Reshaping a nanobody against an AhpD family protein

An aspartate sits on one of this target's helices with unusually greasy company: a phenylalanine and a valine one turn back, and a methionine one turn ahead. It belongs to a largely helical site on a bacterial alkylhydroperoxidase AhpD family core domain-containing protein, and our binder is a 126-residue nanobody. Every structure and binding effect here is computed rather than measured, so even the plausible ones remain predictions.

Target: MVGVRHFQYSRLKELSNHHEGAFHAFVDFDQKSMKDGAISAKDKELIAVASAHTTGCPYCIDVHTKGAKQQGATKEEVAEAIFVATALKAGSAIAHSVNALNAYDE

Starting nanobody: EVQLVESGGGLVQAGDSLRLSCTASGRSLSSYTPAWFRQAPGKEREFVSVIWWTDGDTDYADSVRGRFSISADSAKNTVYLQMNSLKPEDTAVYYCAVTRYYSLYGYGYDKYYDHWGQGTQVTVSS

Modelled complex:
Amino acid sequence: MVGVRHFQYSRLKELSNHHEGAFHAFVDFDQKSMKDGAISAKDKELIAVASAHTTGCPYCIDVHTKGAKQQGATKEEVAEAIFVATALKAGSAIAHSVNALNAYDE
Amino acid sequence: EVQLVESGGGLVQAGDSLRLSCTASGRSLSSYTPAWFRQAPGKEREFVSVIWWTDGDTDYADSVRGRFSISADSAKNTVYLQMNSLKPEDTAVYYCAVTRYYSLYGYGYDKYYDHWGQGTQVTVSS
Repeated sequence: MVGVRHFQYSRLKELSNHHEGAFHAFVDFDQKSMKDGAISAKDKELIAVASAHTTGCPYCIDVHTKGAKQQGATKEEVAEAIFVATALKAGSAIAHSVNALNAYDE
Repeated sequence: EVQLVESGGGLVQAGDSLRLSCTASGRSLSSYTPAWFRQAPGKEREFVSVIWWTDGDTDYADSVRGRFSISADSAKNTVYLQMNSLKPEDTAVYYCAVTRYYSLYGYGYDKYYDHWGQGTQVTVSS
């Protein structure tokens, strides 16, 4: 299994060469989404850390944790983002129980 | 606001080595992702190398991989490009650039970089 720290970003450049238009549009969208706006870039990175924990993307976790640190986020803030994601994932399981109970009683 | 000044360019012979420096003022480079780009006459500006301060990880354009080495010295607020085994094809203006933003996808793309130096000329004669 290739670890995130050993991922070579040059393979993404190779992908981009096969469809530069789509790749550059995605890159531009990503950059615009993560810049300072109504929500600061720091807070957007913390949101991205939490989101990456729910989607299960280890590359995204690495990138966005480093990005959050670069924007001035503390380790404590990163940990809180992770626990928000944890609460939502665990809460989803409990919330789905109503579907099981309803199906059982049908 | 960060300001970047490149230095170390010059005229050299094929096979020679040269070290470029990029010194930042106004802000610490540790808050940024620094990279080197270059532009040969009549060509588009192209990615050369990047370094990430958080773990010292690096990446390179294929044309320079194995010959060039990027490094950083946080105490001097400086990023370096060591260029070995220089070829005439390496002749270009070399630019230092930084971004506040962290990207898995776009680090080789000049539009991602917010601040640029004015460049330093490297000329490699055969």

Numbering runs sequentially along each chain, without an antibody scheme. The nanobody starts out touching the target mostly through its CDR3 loop, with help from CDR1 and CDR2. Each variant is built on, and compared with, the best design so far: the incumbent. All mutations are in the binder, and target residues are marked as such.

1. Computationally, the binder carrying p.Thr33Leu/p.Tyr109Lys compares unfavorably with the starting design. Thr33 in CDR1 hydrogen-bonds to target Gln70, which a leucine side chain cannot do, while Tyr109 in CDR3 rests against target His24 and Val27. The variant has no reliable modelled placement, so its new contacts are unknown.

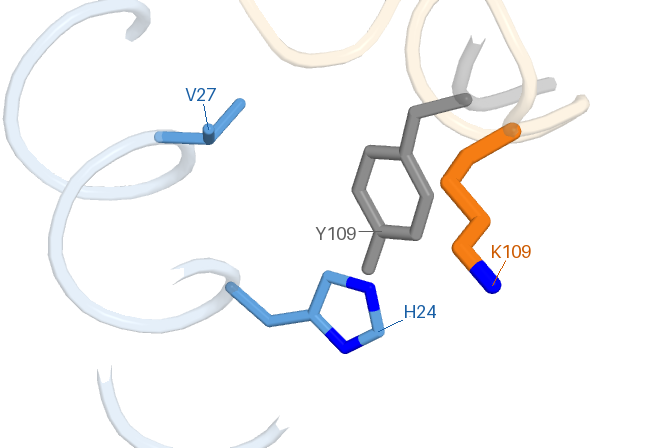
The p.Tyr109Lys mutation beside target His24 and Val27, with the old side chain gray, the new one orange and target residues blue. Only one of the repeated predictions is pictured each time, with dashes for its possible hydrogen bonds; some don't hold up in repeat predictions, and the text doesn't count them.

2. For this binder, p.Tyr101Arg/p.Gly108Trp is predicted to help binding. Tyr101 lies against target Lys35 and Ala41; arginine instead forms salt bridges with target Asp30 and Glu45, hydrogen-bonds to target Gln31 and leans on target Met34. Where Gly108 has no lasting contact, tryptophan covers target Leu12, Lys13 and Phe23. Both charge pairing and hydrophobic burial plausibly contribute. In CDR1, Thr33 loses its hydrogen bond as Ser31 gains backbone bonds to target Gln70 and Gln71. This becomes the incumbent.

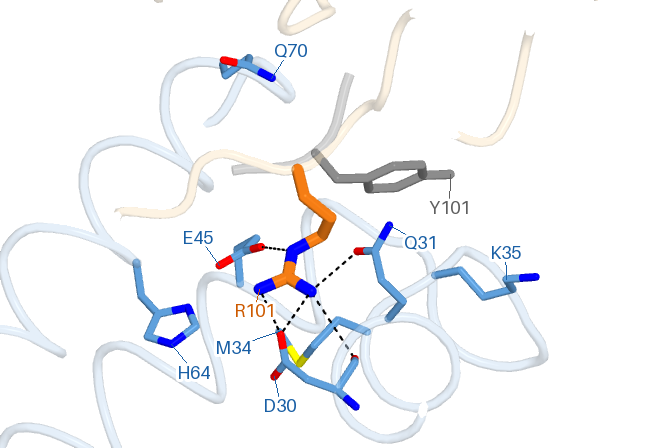
The p.Tyr101Arg mutation among target Asp30, Gln31, Met34, Lys35 and Glu45.

3. The predicted effect of p.Arg100Tyr/p.Arg101Ser/p.Tyr102Leu is that binding gets weaker. Tyr100 touches target Ala41, but gives up arginine's salt bridge to target Asp36 and its hydrogen bonds to target Gln70 and Gln71. Ser101 holds nothing steadily, and Leu102 trades target Val63 and Lys66 for Gly67 and Gln70. Stripping positive charge from this acidic neighborhood is a reasonable suspect.

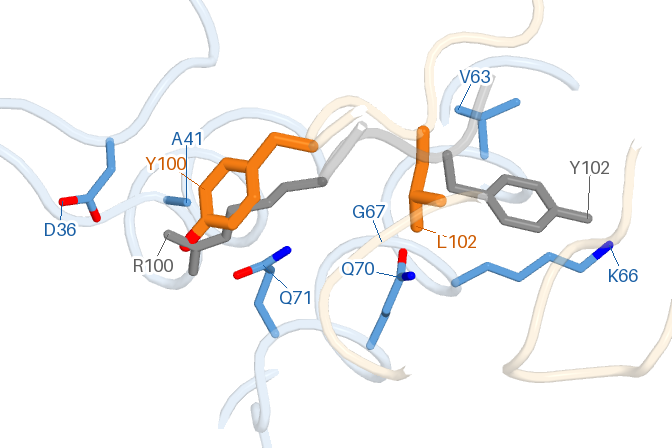
The p.Arg100Tyr and p.Tyr102Leu mutations near target Asp36, Ala41, Val63, Lys66 and Gln70.

4. After p.Arg101Tyr/p.Trp108Phe/p.Tyr112His, the binder is expected to lose affinity relative to the incumbent. Tyr101 returns to target Lys35 and Ala41, abandoning the salt bridges. The smaller Phe108 keeps target Lys13 and Phe23 but misses Leu12. His112 only grazes target Gln31, where tyrosine offers both packing and a backbone hydrogen bond. Any of these could matter.

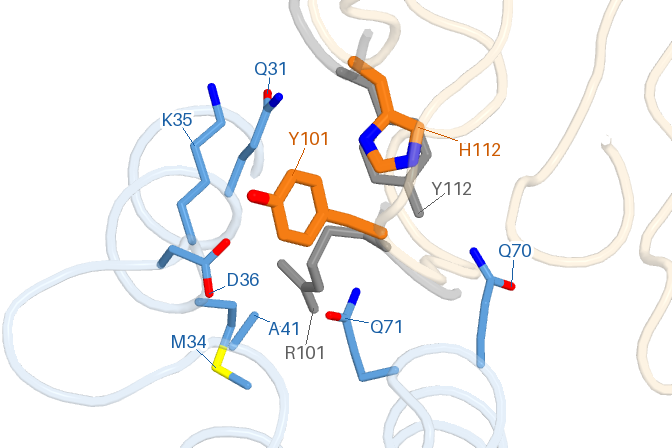
The p.Arg101Tyr and p.Tyr112His mutations near target Gln31, Met34, Lys35 and Ala41.

5. In the model, p.Gly106Lys/p.Tyr107Val renders the binder less potent at binding the target. Gly106 merely brushes target Phe23 and Val27, whereas lysine lies along that valine and pairs with target Asp30. Val107, however, loses tyrosine's contact with target Tyr9. The lost ring or the glycine's flexibility may be worth more than extra charge at an aspartate that Arg101 already engages.

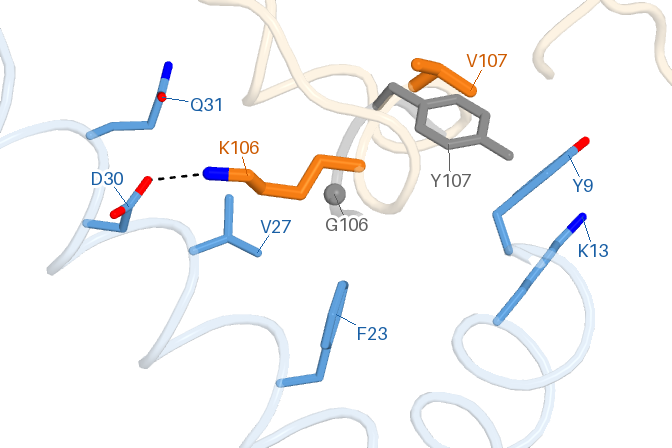
The p.Gly106Lys and p.Tyr107Val mutations near target Tyr9, Phe23, Val27 and Asp30.

6. Computationally, the binder carrying p.Thr33Leu/p.Tyr112His/p.Tyr113Ser compares very unfavorably with the incumbent. Of the replaced residues, only Tyr112 has a firm hold, on target Gln31. No trustworthy pose emerges, so contacts cannot explain the size of the drop. Thr33 and Tyr113 might help support the binder's own loops.

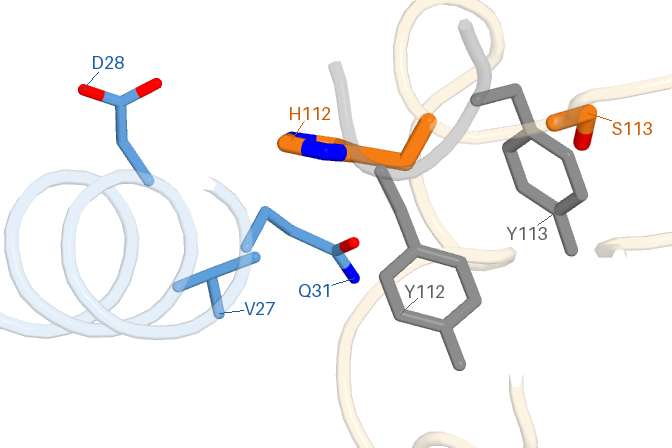
The p.Tyr112His and p.Tyr113Ser mutations with target Val27, Asp28 and Gln31.

7. For this binder, p.Asp59Tyr/p.Tyr102Phe/p.Trp108Phe is predicted to hinder binding severely. Tyr59 in CDR2 turns a glancing contact with target Tyr9 into packing, and Phe102 keeps target Val63 and Lys66 while adding Gly67. Phe108 exchanges target Leu12 for Ser16. Hydrogen bonds from Ser31 to target Gln70 and from Arg101 to target Gln31 also disappear, but these modest shifts hardly account for so large a loss.

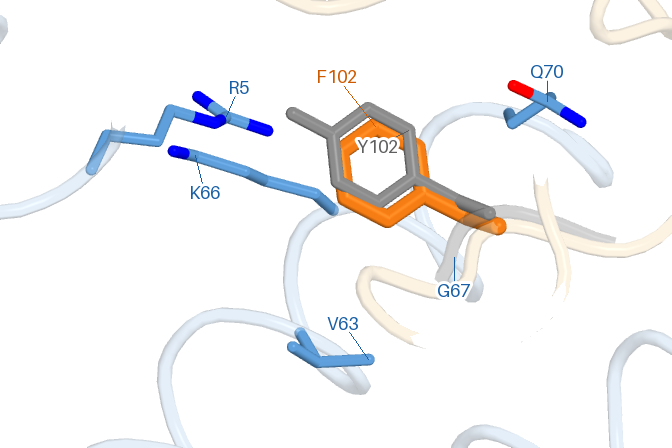
The p.Tyr102Phe mutation beside target Val63, Lys66, Gly67 and Gln70.

8. The predicted effect of p.Arg100Glu/p.Arg101Tyr/p.Trp108Asp is that binding gets weaker. Glu100 retains the backbone hydrogen bonds to target Gln70 and Gln71 but cannot pair with target Asp36. Tyr101 hydrogen-bonds to target Asp30 without replacing arginine's salt bridges, and Asp108 scarcely meets the target. Binder Asp114 gains a salt bridge to target Lys35, apparently too little compensation.

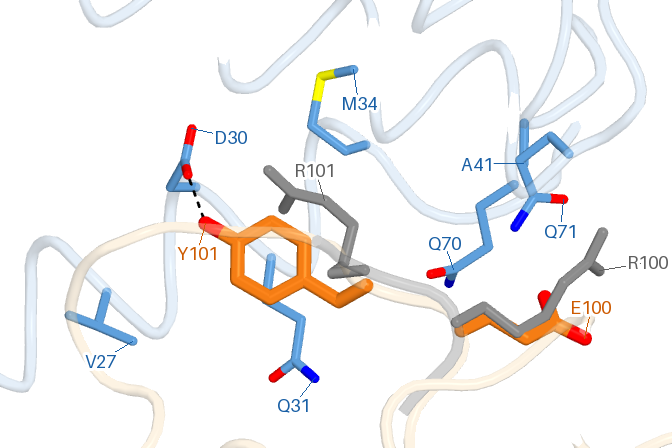
The p.Arg100Glu and p.Arg101Tyr mutations among target Asp30, Gln31, Met34, Gln70 and Gln71.

9. After p.Leu104Thr/p.Tyr107Arg/p.Tyr113Pro, the binder is expected to show a large loss in affinity. In the incumbent, Leu104 nestles against target Phe7, Tyr9 and Val63, Tyr107 also meets that tyrosine, and Tyr113 has no stable contact. The variant cannot be placed with confidence. Reduced packing or a proline-distorted CDR3 could be responsible.

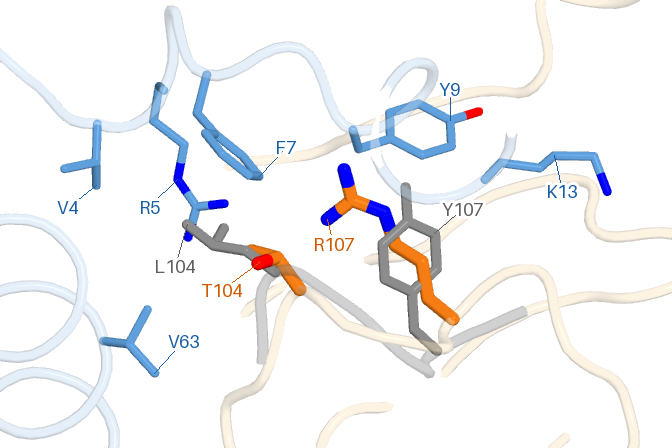
The p.Leu104Thr and p.Tyr107Arg mutations near target Phe7, Tyr9, Lys13 and Val63.

10. By prediction, p.Thr33Gln/p.Leu104Trp makes the binder less potent at binding the target. Gln33, like threonine, only skims target Gln70. Trp104 loses target Phe7 but spreads across target Arg5, Tyr9, Leu12, Tyr59 and Val63. That wider footprint brings no net benefit, perhaps because the ring fits awkwardly or because position 33 prefers threonine.

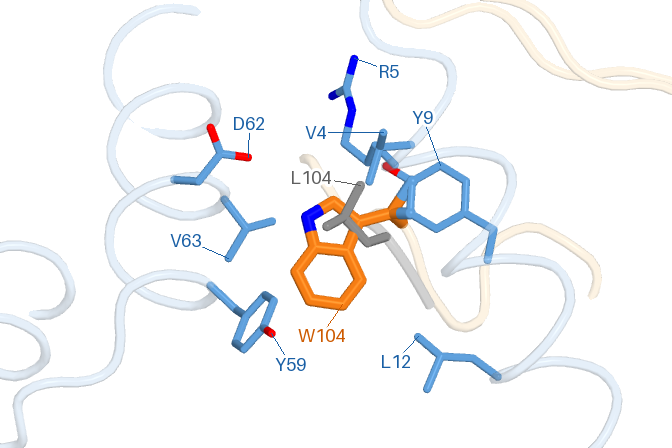
The p.Leu104Trp mutation among target Arg5, Tyr9, Leu12, Tyr59 and Val63.

11. Computationally, the binder carrying p.Ser31Gln/p.Asp55Gln/p.Arg100His binds less well than the incumbent. Gln31 in CDR1 keeps a backbone hydrogen bond to target Gln70 but drops the one to Gln71. Gln55 in CDR2 touches target Lys66 without aspartate's salt bridge. His100 preserves its backbone bonds and rests on target Lys35, but loses the pairing with target Asp36. Neutral side chains seem poor substitutes for these charges.

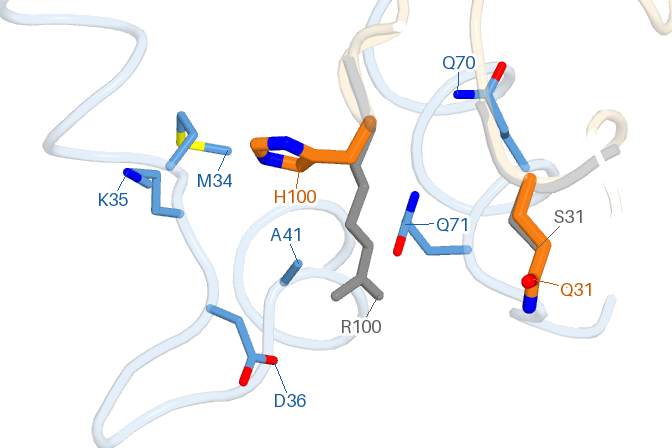
The p.Ser31Gln and p.Arg100His mutations near target Lys35, Asp36, Gln70 and Gln71.

12. For this binder, p.Tyr102His/p.Tyr113Thr hinders predicted binding. His102 stays on target Lys66 but releases target Val63, while position 113 remains out of steady contact. Elsewhere, Thr54 and Tyr109 gain contacts, but binder Asp57 loses a salt bridge to target Arg5 and some backbone bonds to target Gln70 and Gln71 go. A smaller, more polar ring may cover the valine poorly.

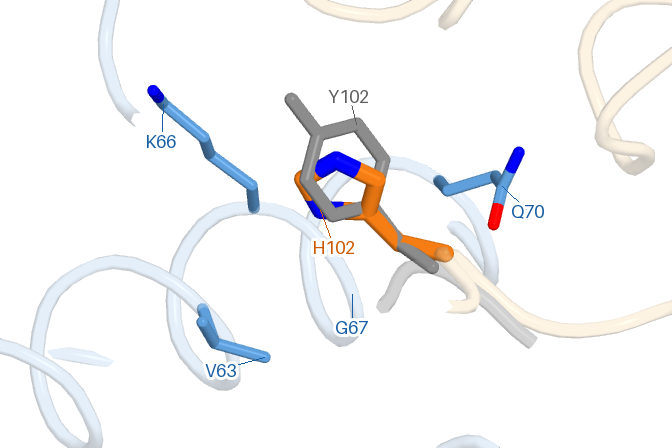
The p.Tyr102His mutation beside target Val63, Lys66, Gly67 and Gln70.

13. The expected effect of p.Thr99Val/p.Leu104Ile is that binding gets neither stronger nor weaker. Val99, similar in shape to threonine, stays at the fringe of target Gln31 and Gln70. Ile104 keeps target Tyr9 and Val63 and exchanges Phe7 for Arg5. Backbone bonding shifts from Arg100 to Arg101. These conservative swaps appear tolerated together, and the incumbent stays.

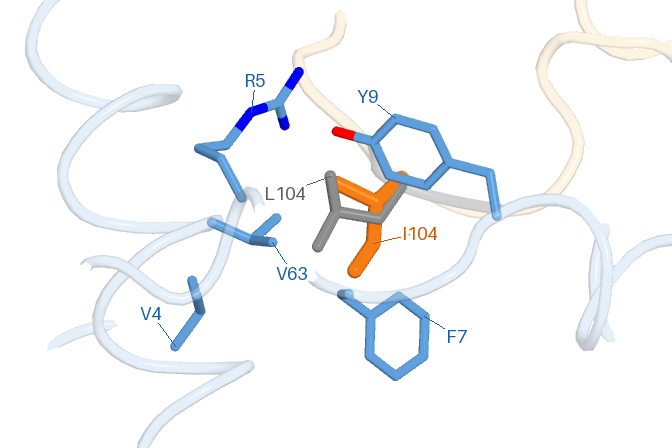
The p.Leu104Ile mutation near target Arg5, Phe7, Tyr9 and Val63.

14. After p.Asp55Glu/p.Tyr105Ser/p.Tyr112Gly, the binder is expected to fall below the incumbent in affinity. Glu55 maintains the salt bridge to target Lys66. Ser105, though, hardly reaches target Phe26, on which tyrosine packs, and Gly112 keeps the backbone bond to target Gln31 with no side chain to lay against it. Lost packing is the natural explanation.

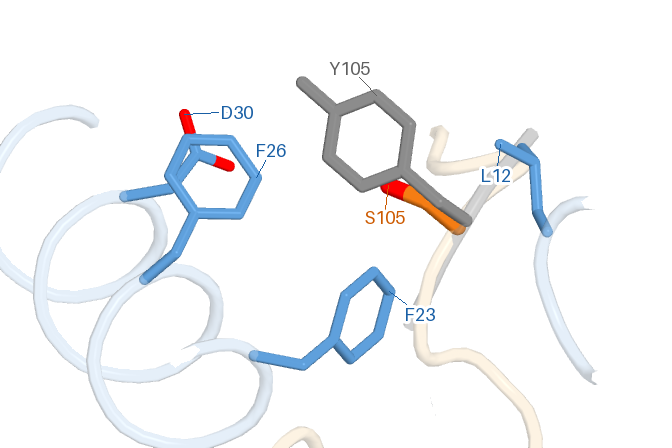
The p.Tyr105Ser mutation beside target Leu12, Phe23, Phe26 and Asp30.

15. In the model, p.Asp55Tyr/p.Tyr105Arg/p.Tyr109Glu leaves the binder less potent at binding the target. Tyr55 replaces the salt bridge to target Lys66 with packing. Arg105 lies on target Leu12 and Phe26 and pairs with target Asp30. Glu109 hydrogen-bonds to target His24 but leaves target Val27, and Leu104 slips off target Val63. As in variant 5, additional charge at target Asp30 fails to carry the combination.

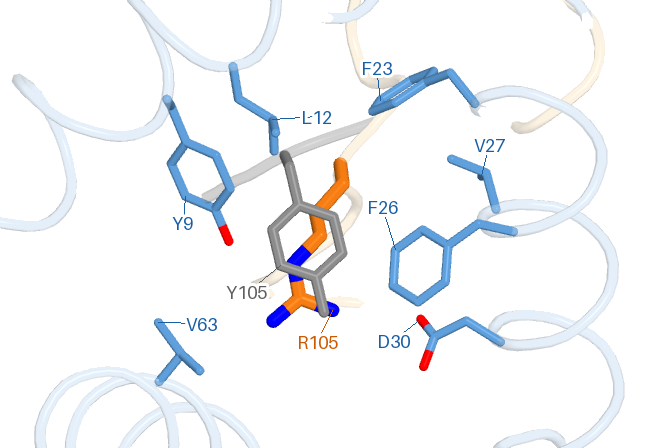
The p.Tyr105Arg mutation among target Leu12, Phe23, Phe26, Val27 and Asp30.

16. Computationally, the binder carrying p.Thr99Gln/p.Leu104Arg/p.Tyr109Lys compares favorably with the incumbent. Gln99 remains peripheral. Arg104 keeps target Tyr9 and Val63 but loses Phe7, and Lys109 keeps target His24 but loses Val27. These contacts do not explain the gain, which may come from a wider adjustment: Thr33 regains its hydrogen bond to target Gln70 and Thr54 settles on target Lys66 and Lys69, although the Ser31 bonds and Asp57 salt bridge go. All three mutations carry forward, including the lysine from variant 1.

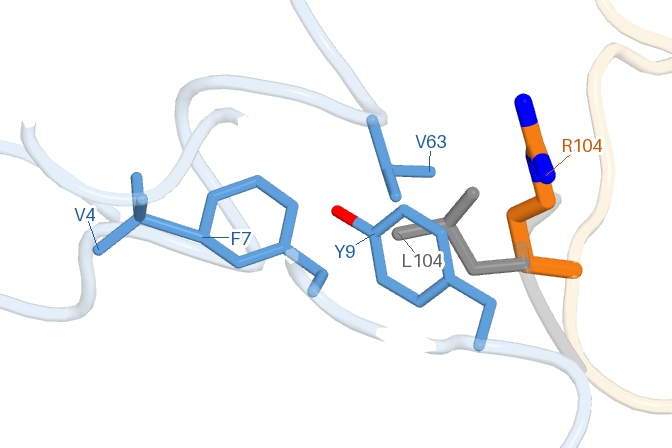
The p.Leu104Arg mutation near target Val4, Phe7, Tyr9 and Val63.

17. For this binder, p.Tyr32Ile/p.Trp53Ile/p.Tyr105Leu is predicted to help binding. Position 32 in CDR1 still only brushes target Gln70, and position 53 in CDR2 has no steady contact either way. Leu105 keeps the hydrophobic target Phe26 and Val27 while releasing Leu12 and Asp30. Meanwhile, Arg101 gains a backbone bond to target Gln70 and Tyr102 packs against it. Trimming bulky rings may let the loops seat better, though no mutation can be credited alone. This is the new incumbent.

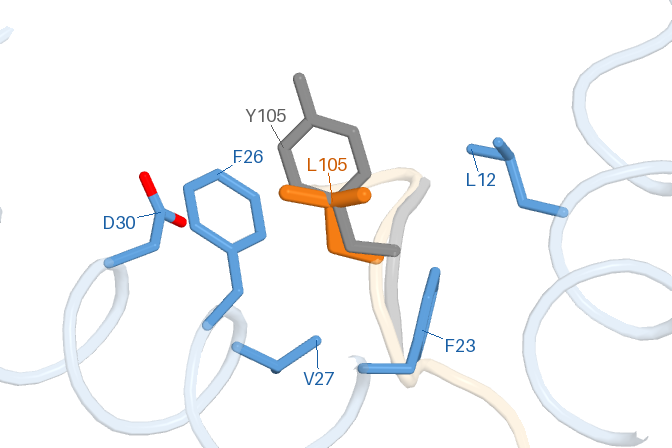
The p.Tyr105Leu mutation beside target Leu12, Phe26, Val27 and Asp30.

18. The computed effect of p.Ile32Tyr/p.Arg101Tyr/p.Trp108Gly is that binding weakens. Tyr32 is as marginal a contact as isoleucine. Tyr101 hydrogen-bonds to target Asp30 and packs on target Gln31 and Met34, but the salt bridges vanish, and Gly108 gives up target Leu12, Lys13 and Phe23. Reversing variant 2 in this later background supports the value of that pair.

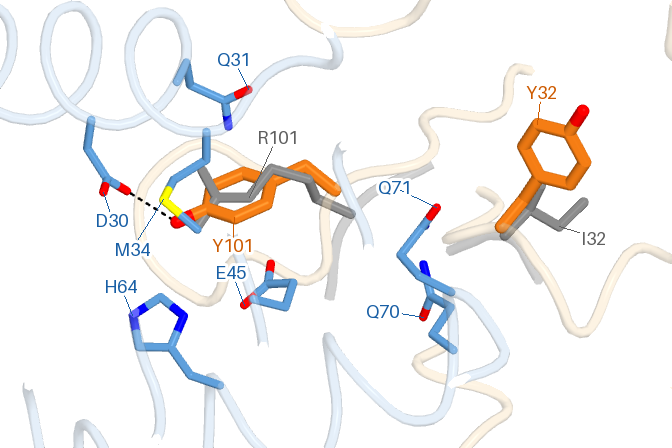
The p.Ile32Tyr and p.Arg101Tyr mutations with target Asp30, Met34, Glu45 and Gln70.

19. After p.Thr33Arg/p.Tyr107Phe, the binder is expected to show a steep loss in affinity. Arg33 forfeits the hydrogen bond to target Gln70 and finds no stable replacement. Phe107 packs on target Ser10, which tyrosine only grazes. Further away, Lys111 and Tyr112 lose their polar contacts with target Asp28, and Arg101 loses its backbone bond. A long, charged side chain at 33 may unsettle the neighboring loops.

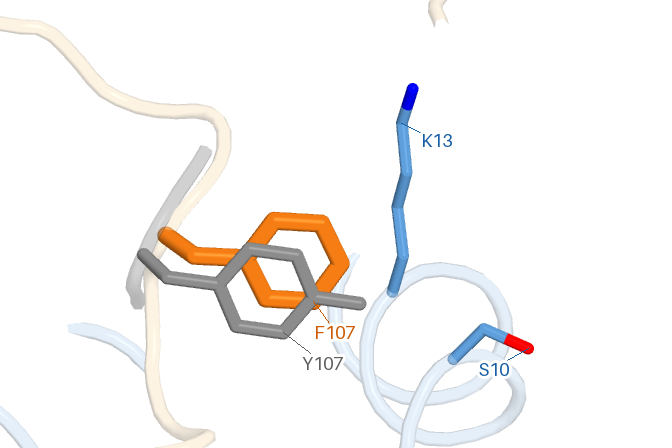
The p.Tyr107Phe mutation beside target Ser10 and Lys13.

The overall best is variant 17, which carries p.Tyr32Ile/p.Trp53Ile/p.Thr99Gln/p.Tyr101Arg/p.Leu104Arg/p.Tyr105Leu/p.Gly108Trp/p.Tyr109Lys. It is predicted to bind far better than the starting nanobody, with moderate confidence in the modelled interface.

Final nanobody: EVQLVESGGGLVQAGDSLRLSCTASGRSLSSITPAWFRQAPGKEREFVSVIWITDGDTDYADSVRGRFSISADSAKNTVYLQMNSLKPEDTAVYYCAVQRRYSRLGYWKDKYYDHWGQGTQVTVSS

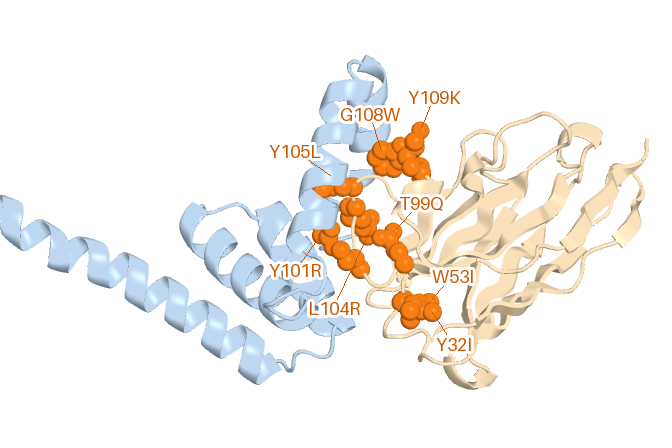
The whole final complex, with the target pale blue, the binder pale orange and side chains that differ from the start as orange spheres.

So what does this target want? Since mutations always come in groups, each preference is an inference. The predictions favor a CDR3 with arginine at 101 to bridge target Asp30 and Glu45, and tryptophan at 108 to cover target Leu12, Lys13 and Phe23. They favor leucine at 105 on target Phe26 and Val27, tyrosine at 102 along target Val63 to Gln70, and tyrosine at 112 against target Val27, Asp28 and Gln31, with Lys111 pairing with that aspartate. Arg100 is worth keeping, although in the final model it holds target Gln70 and Gln71 through its backbone. Positions 104 and 109 accept long, basic side chains against target Tyr9 and His24.

Outside CDR3, the predictions favor the small, polar Thr33 and Thr54 beside target Gln70, and acids at 55 and 59 facing target Lys66 and Lys13. Framework Arg65 also lies near that last lysine, a possible repulsion left untested. The changes to avoid, on this computed evidence, are enlarging position 33, neutralizing 55, 100 or 101, shrinking 108 or 112, and adding charge at target Asp30 while giving up contacts elsewhere.